Mutating a minibinder against a Treponema PC4 domain protein

The target is the transcriptional coactivator p15 (PC4) C-terminal domain-containing protein from Treponema sp.

Target sequence: MAEDFTPPVIEKELGVLSESKAGWKLELNFVSWGGRPAKYDIRSWDPEHNKMGKGVTFTKAELAELKRLLDSMDLE

Starting binder: SFLSEEELEEIAERLLEYLRENLPPEMREEVGRMVSLGVDIYMDIGMHHASLREFIGFQMWEAENNLPPDVAEVAKRNLQAFYNMVQ

A model of the two together, with the target as the first chain:
């Protein structure tokens, strides 16, 4: 029963957006969840990638749309 | 075998209630945040069609990786007990 679980795998580390004083990093990664094809993923991680915080996954299309939106806006 | 989004939400609420009733008071908030994080991940990545076994297995993996060892041991025991009770 426990053998049916596949841990998440970070297939590509794409970049760090910020780092907290405790060493946790907000990261953009390409992550396979449960052995499924990888998706883009933004969330915080401890430095060893053992502990995770809240985040959001994106398909390629969703991330491309986010890029388009960001390119068209001024950050306040 | 596979959970719908509504079934996953219901199971998650029942699990959180079970943990609230069975965990030592000092562990409840930390373990509850972990379970809520796992539910959010499942909904976000589309794994809400996973089985109950997969869902509980993910929670056990989170416990091992996100909780102090003594809290993780207690959380995993309660996760197993919950799984045995509801299937």

Nothing here is measured in a lab: every structure and every effect is a computational prediction.

1. What does R53L+N66T do to the starting binder, the first running best? Result: The pair is predicted to be tolerated, without gain, and is not kept. In binder helix 3, R53 forms a salt bridge with target D4, and N66 rests against target K51. The variant cannot be placed reliably, so contacts do not explain why replacing them costs so little.

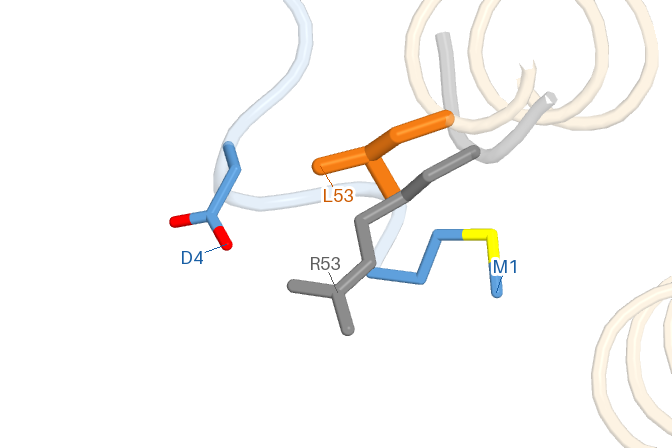
R53L near target M1 and D4, with the old side chain gray, the new one orange and target residues blue. These views use one predicted model apiece and draw its polar contacts as dashes; the text follows the consensus of the predictions, so the two can differ.

2. How does E54V+E62V, in helix 3, compare with the start? Result: Predicted affinity falls, and the start stays. Binder E54 pairs with target R36, while binder E62 only grazes target M52. The new binding geometry is uncertain, but valine cannot form a salt bridge, a plausible cost at position 54.

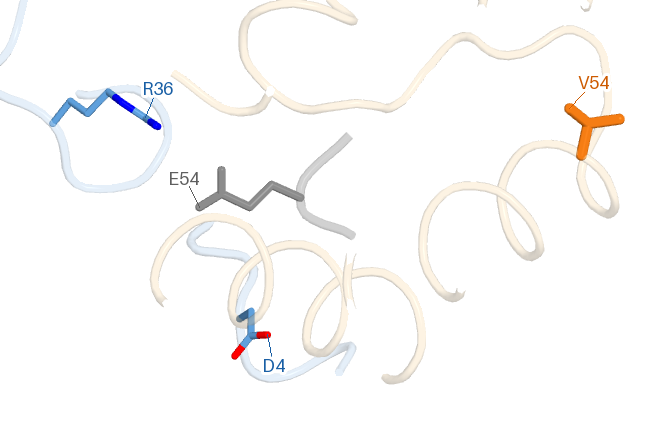
E54V, overlaid on the earlier design's pose, near target D4 and R36.

3. What follows from D44I+Y83V? Result: The variant is predicted to bind worse and is dropped. D44 in binder helix 2 hydrogen bonds with T57 on a target strand, and Y83 in helix 4 lies against target M1. No dependable pose emerges, and losing either the polar side chain or the ring could be responsible.

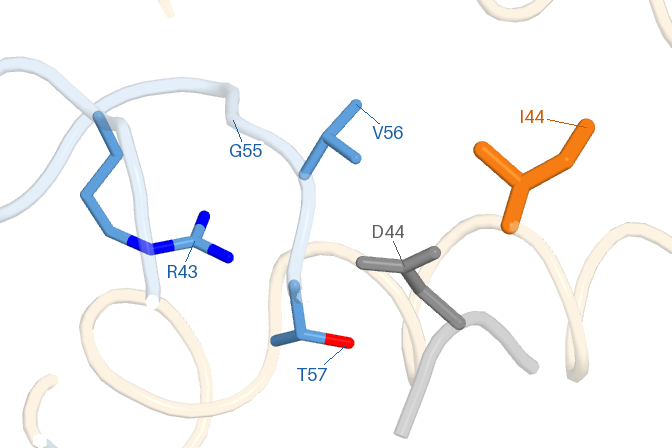
D44I, overlaid on the earlier design's pose, near target R43, G55, V56 and T57.

4. Does L37N+N65H change anything? Result: Computed binding holds about level, and the start remains the running best. L37 in binder helix 2 lies along target M52, G53 and K54, while N65 in helix 3 brushes target N50 and K51. The variant's placement is uncertain, but neither original side chain seems essential at this stage.

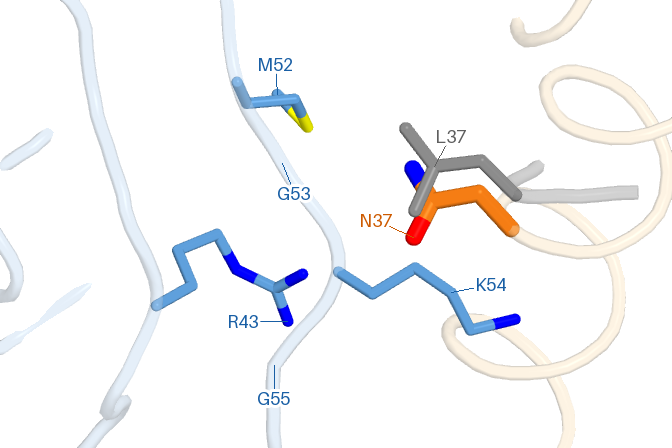
L37N near target M52, G53 and K54.

5. How does D44L+F58Y fare? Result: The pair is predicted to be harmful and is discarded. Leucine cannot reproduce the side-chain hydrogen bonding of binder D44 to target T57. In helix 3, F58Y adds a hydroxyl to a ring that sits against target F5 and W33. Without a reliable pose, either mutation could be the cause.

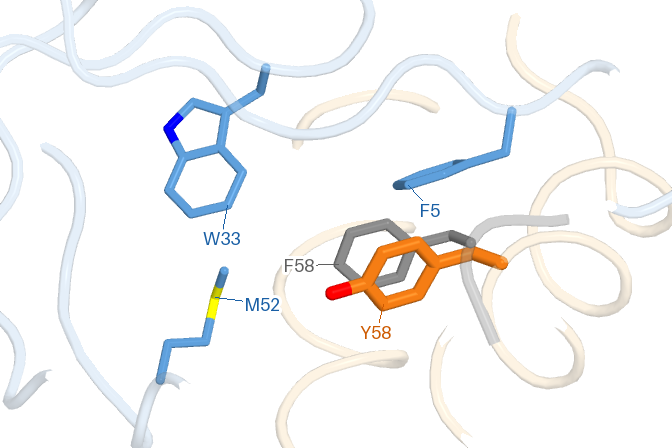
F58Y near target F5, W33 and M52.

6. What is the effect of L37R+E54I? Result: Computed binding goes down, so the start stands. Binder position 37, beside target K54, becomes positive, and position 54 loses the charge that pairs with target R36. The new contacts are unresolved, but as in variant 2, removing E54 is a likely contributor.

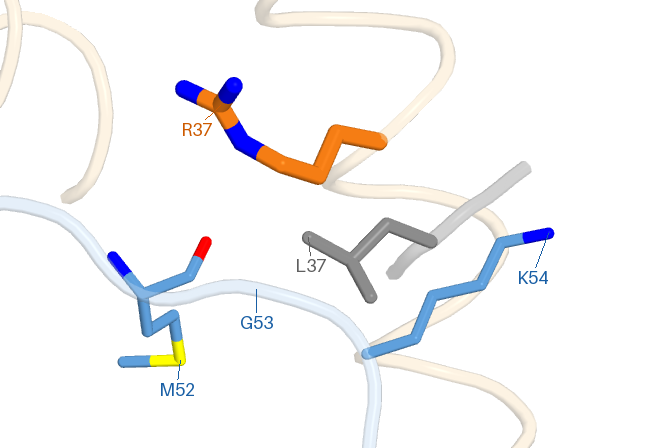
L37R near target M52, G53 and K54.

7. What happens with V35L+H49S? Result: Predicted affinity rises sharply, and this becomes the running best. Binder loop residue H49 has no lasting target contact, whereas S49 makes a backbone hydrogen bond to target R36. Position 35 in helix 2 stays off the interface. Elsewhere, binder I41 gains contact with target M52 and binder N65 bonds to the backbone of target N50, while binder D44 loses its bond to the backbone of target T57. Serine may let the loop settle closer, though neither mutation is tested alone.

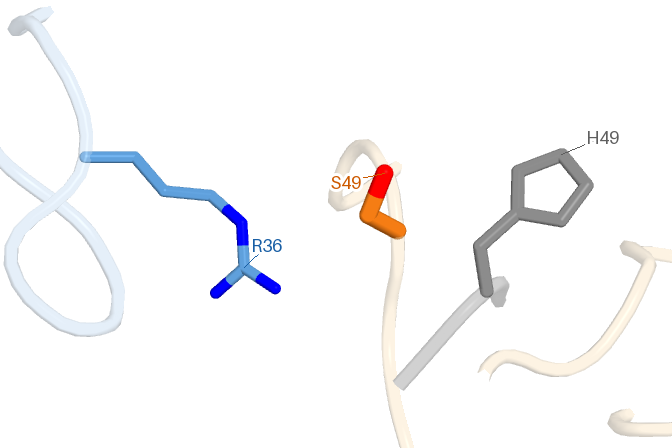
H49S near target R36.

8. How does M47L+Q80E affect this running best? Result: It is predicted to be damaging and is not kept. Binder loop position 47 touches target W33 and R36 with either side chain, while position 80 in helix 4 loses a faint contact with target M1. Binder M60 gains contact with target A2, but binder N65 loses its hydrogen bond to target N50, which may account for the decline.

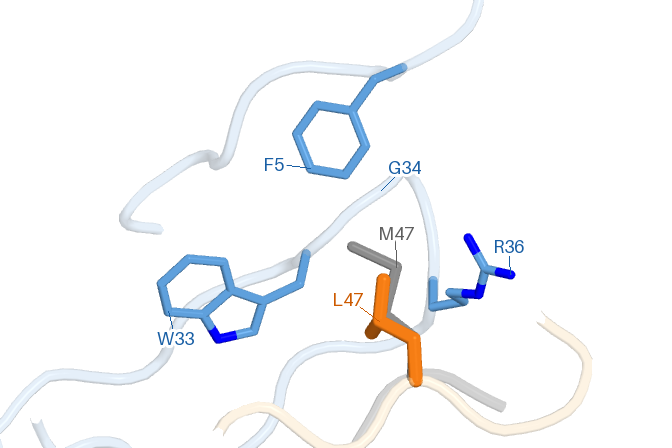
M47L near target F5, W33, G34 and R36.

9. What comes of L37A+I41V? Result: The variant is predicted to bind far worse and is set aside. In the running best, binder L37 leans on target K54, and I41, also in helix 2, covers target M52, G53 and K54. The variant has no trustworthy pose, but shortening both side chains probably leaves this target loop poorly covered.

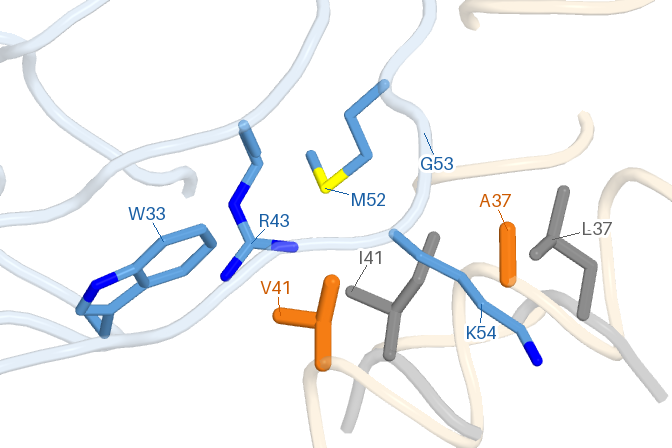
L37A+I41V near target W33, M52, G53 and K54.

10. Where does I41F+S49N lead? Result: Computed binding goes down steeply, leaving the running best unchanged. A ring at binder position 41 may crowd target M52 to K54, and asparagine at 49 may disturb the backbone bond to target R36. Both ideas are tentative because the complex is not confidently modelled.

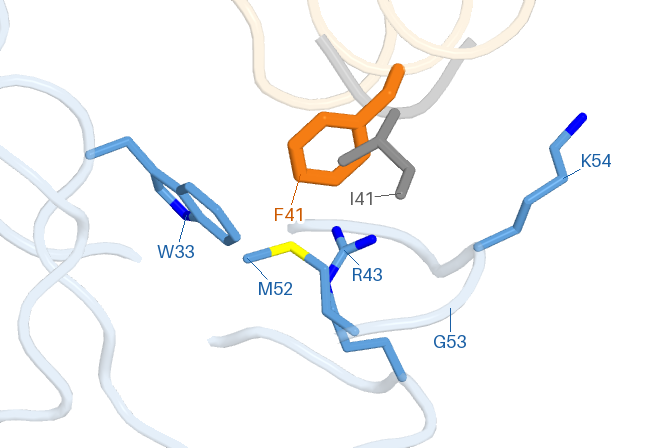
I41F near target W33, M52, G53 and K54.

11. What does D44S+M47S do? Result: The pair is predicted to be advantageous and is carried forward. Binder D44 by now only skims target K54, G55 and T57, whereas S44 hydrogen bonds to target R43 and the backbone of G55. Binder S47 gives up methionine's packing against target W33 and R36, and binder H48 loses a backbone bond to that R36. Meanwhile, binder I45 gains a backbone bond to target T57, and binder M60 meets target A2. A small polar residue may fit better beside the target strands, although the two mutations cannot be separated.

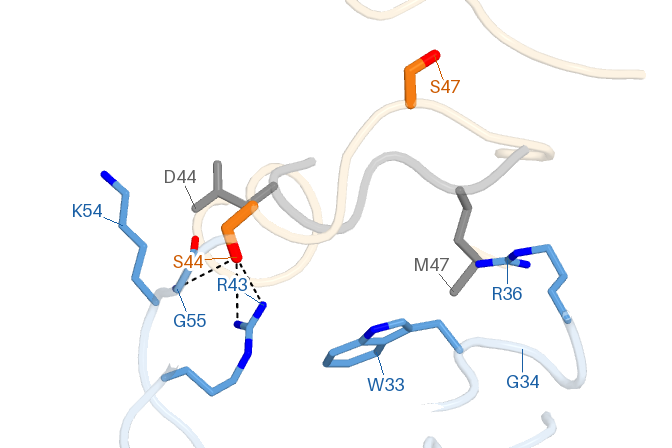
D44S+M47S near target W33, R36, R43 and G55.

12. How does the binder respond to I41Y+N65E? Result: Predicted affinity falls a long way, and the pair is rejected. Binder I41 fits against target M52 to K54, and binder N65 bonds to the backbone of target N50. No reliable pose is available, but tyrosine may be too bulky, and glutamate lacks asparagine's side-chain hydrogen bond donor.

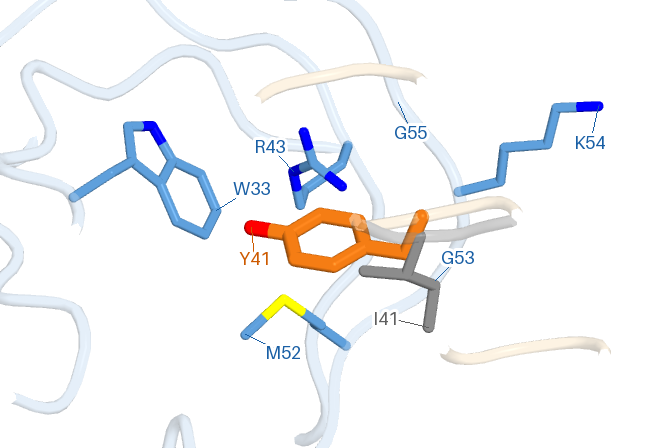
I41Y, overlaid on the earlier design's pose, near target W33, M52, G53 and K54.

13. What is the outcome of R53V+E54S? Result: It is predicted to be very harmful and is dropped. The binder loses its salt bridges to target D4 and R36. Its V53 hardly reaches target M1, and its S54 only grazes target F5. Lost charge pairing is the likely cause, with variants 1, 2 and 6 pointing more to E54 than to R53.

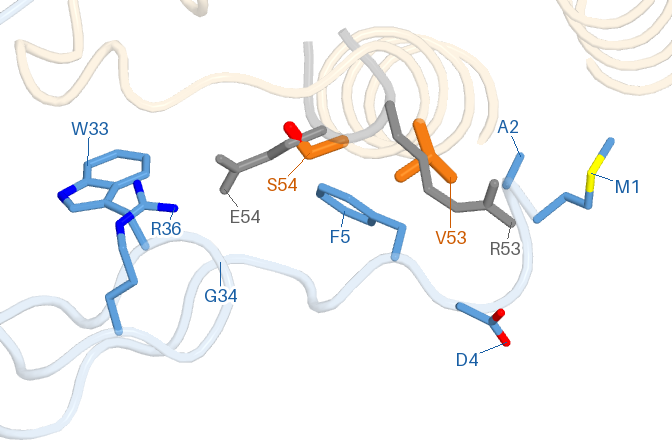
R53V+E54S near target M1, D4, F5 and R36.

14. How does R53F+Y83L compare with the running best? Result: This variant is predicted to bind much worse and is not kept. Both new side chains still touch target M1, but the salt bridge to target D4 disappears. Binder I45 also loses its bond to target T57, and binder M60 its contact with target M1, while new packing appears on target G53, W33 and P8. Since variant 1 tolerates losing R53, that bridge may matter more in this design, or Y83L may be responsible.

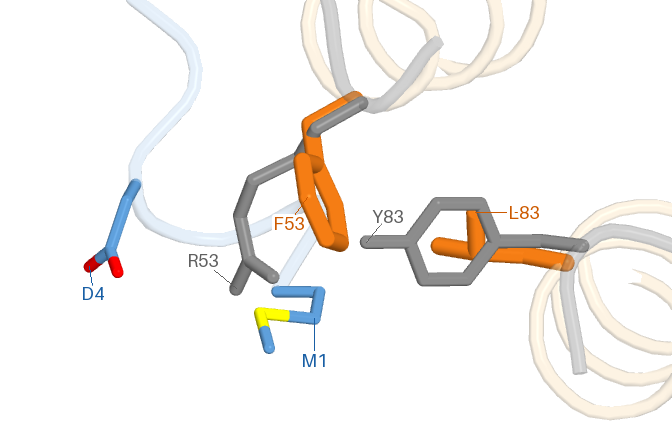
R53F+Y83L near target M1 and D4.

15. What does H48Q+Q80Y bring? Result: Computed binding goes down, and the running best stays. Binder loop position 48 has no persistent target contact before or after, while binder Y80 packs against target M1, which glutamine scarcely reaches. The contacts do not explain the loss.

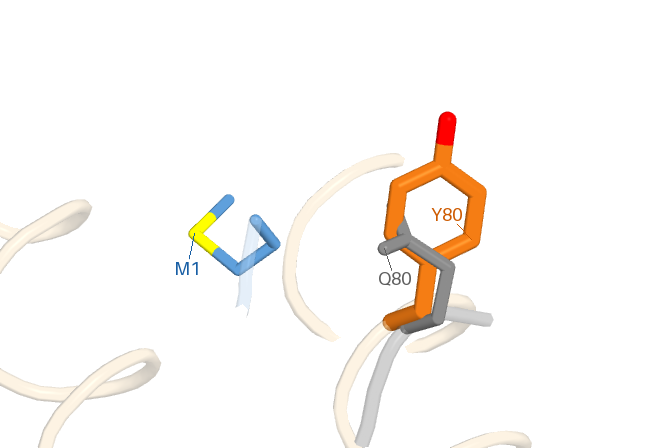
Q80Y near target M1.

16. What happens with I45L+F58W? Result: The pair is predicted to be severely damaging and is discarded. I45 in binder helix 2 rests on target W33 and makes a backbone bond to target T57, while binder F58 meets target F5. The variant's pose is uncertain. The larger ring may not fit, or position 45 may need branching close to the backbone.

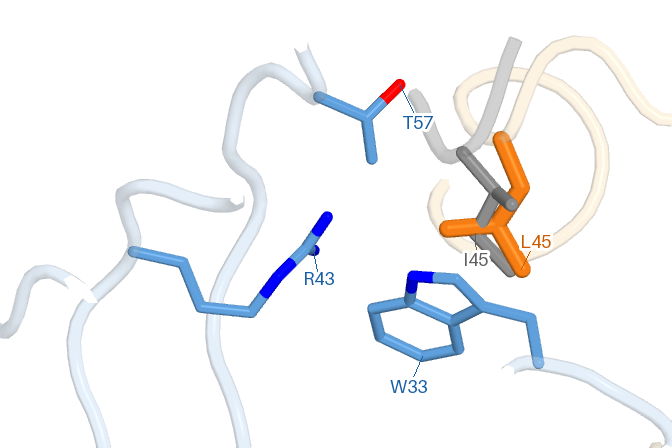
I45L near target W33, R43 and T57.

17. How does I45V+G46A fare? Result: Predicted affinity rises, making this the running best. Binder V45 keeps the contact with target W33, and binder A46 lightly touches target R36, where glycine has no steady contact. The hydrogen bonds from binder position 45 to target T57 and from binder S44 to target R43 are lost, so contacts alone do not explain the gain. Alanine may steady the end of helix 2 while valine preserves isoleucine's branching.

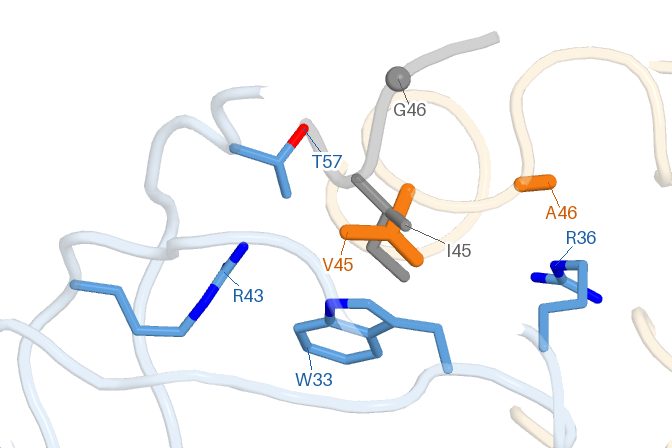
I45V+G46A near target W33, R36, R43 and T57.

The best design overall carries V35L+D44S+I45V+G46A+M47S+H49S and is predicted to bind far better than the start, with a confidently modelled interface.

Final binder: SFLSEEELEEIAERLLEYLRENLPPEMREEVGRMLSLGVDIYMSVASHSASLREFIGFQMWEAENNLPPDVAEVAKRNLQAFYNMVQ

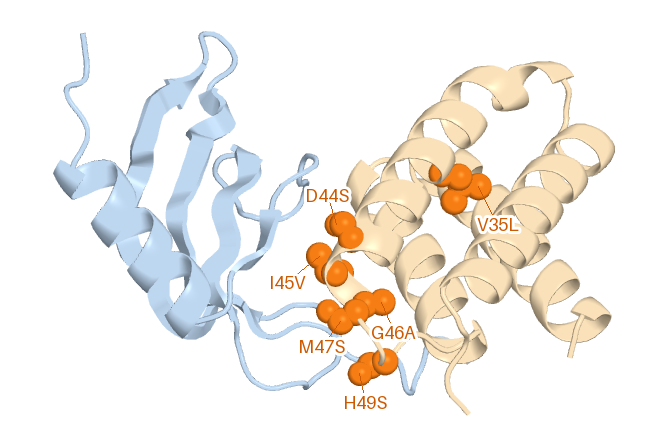
The final complex, with the target pale blue, the binder pale orange and side chains that differ from the start as orange spheres.

Against this target, the predictions favor closely fitted hydrophobic packing, mostly on its loops, supported by salt bridges. On binder helix 2, I41 covers target M52 and G53, V45 meets target W33, and L37 and the acidic D40 engage target K54. On helix 3, aromatic F58 and W61 lie against target F5, with W61 also reaching target P7, P8 and M52. Binder I56, M60 and Y83 gather around target M1. The favored polar residues are an acid at binder position 54 for target R36, an amide at 65 for target N50 and, less certainly, arginine at 53 for target D4.

The predictions also favor small residues at the end of binder helix 2 and in the following loop: serine at 44, 47 and 49, and alanine at 46. They argue against removing binder E54, resizing I41, enlarging F58, replacing Q80 or Y83, or putting a large hydrophobic residue at 44. Because every variant pairs two mutations, each of these single-position preferences remains an inference.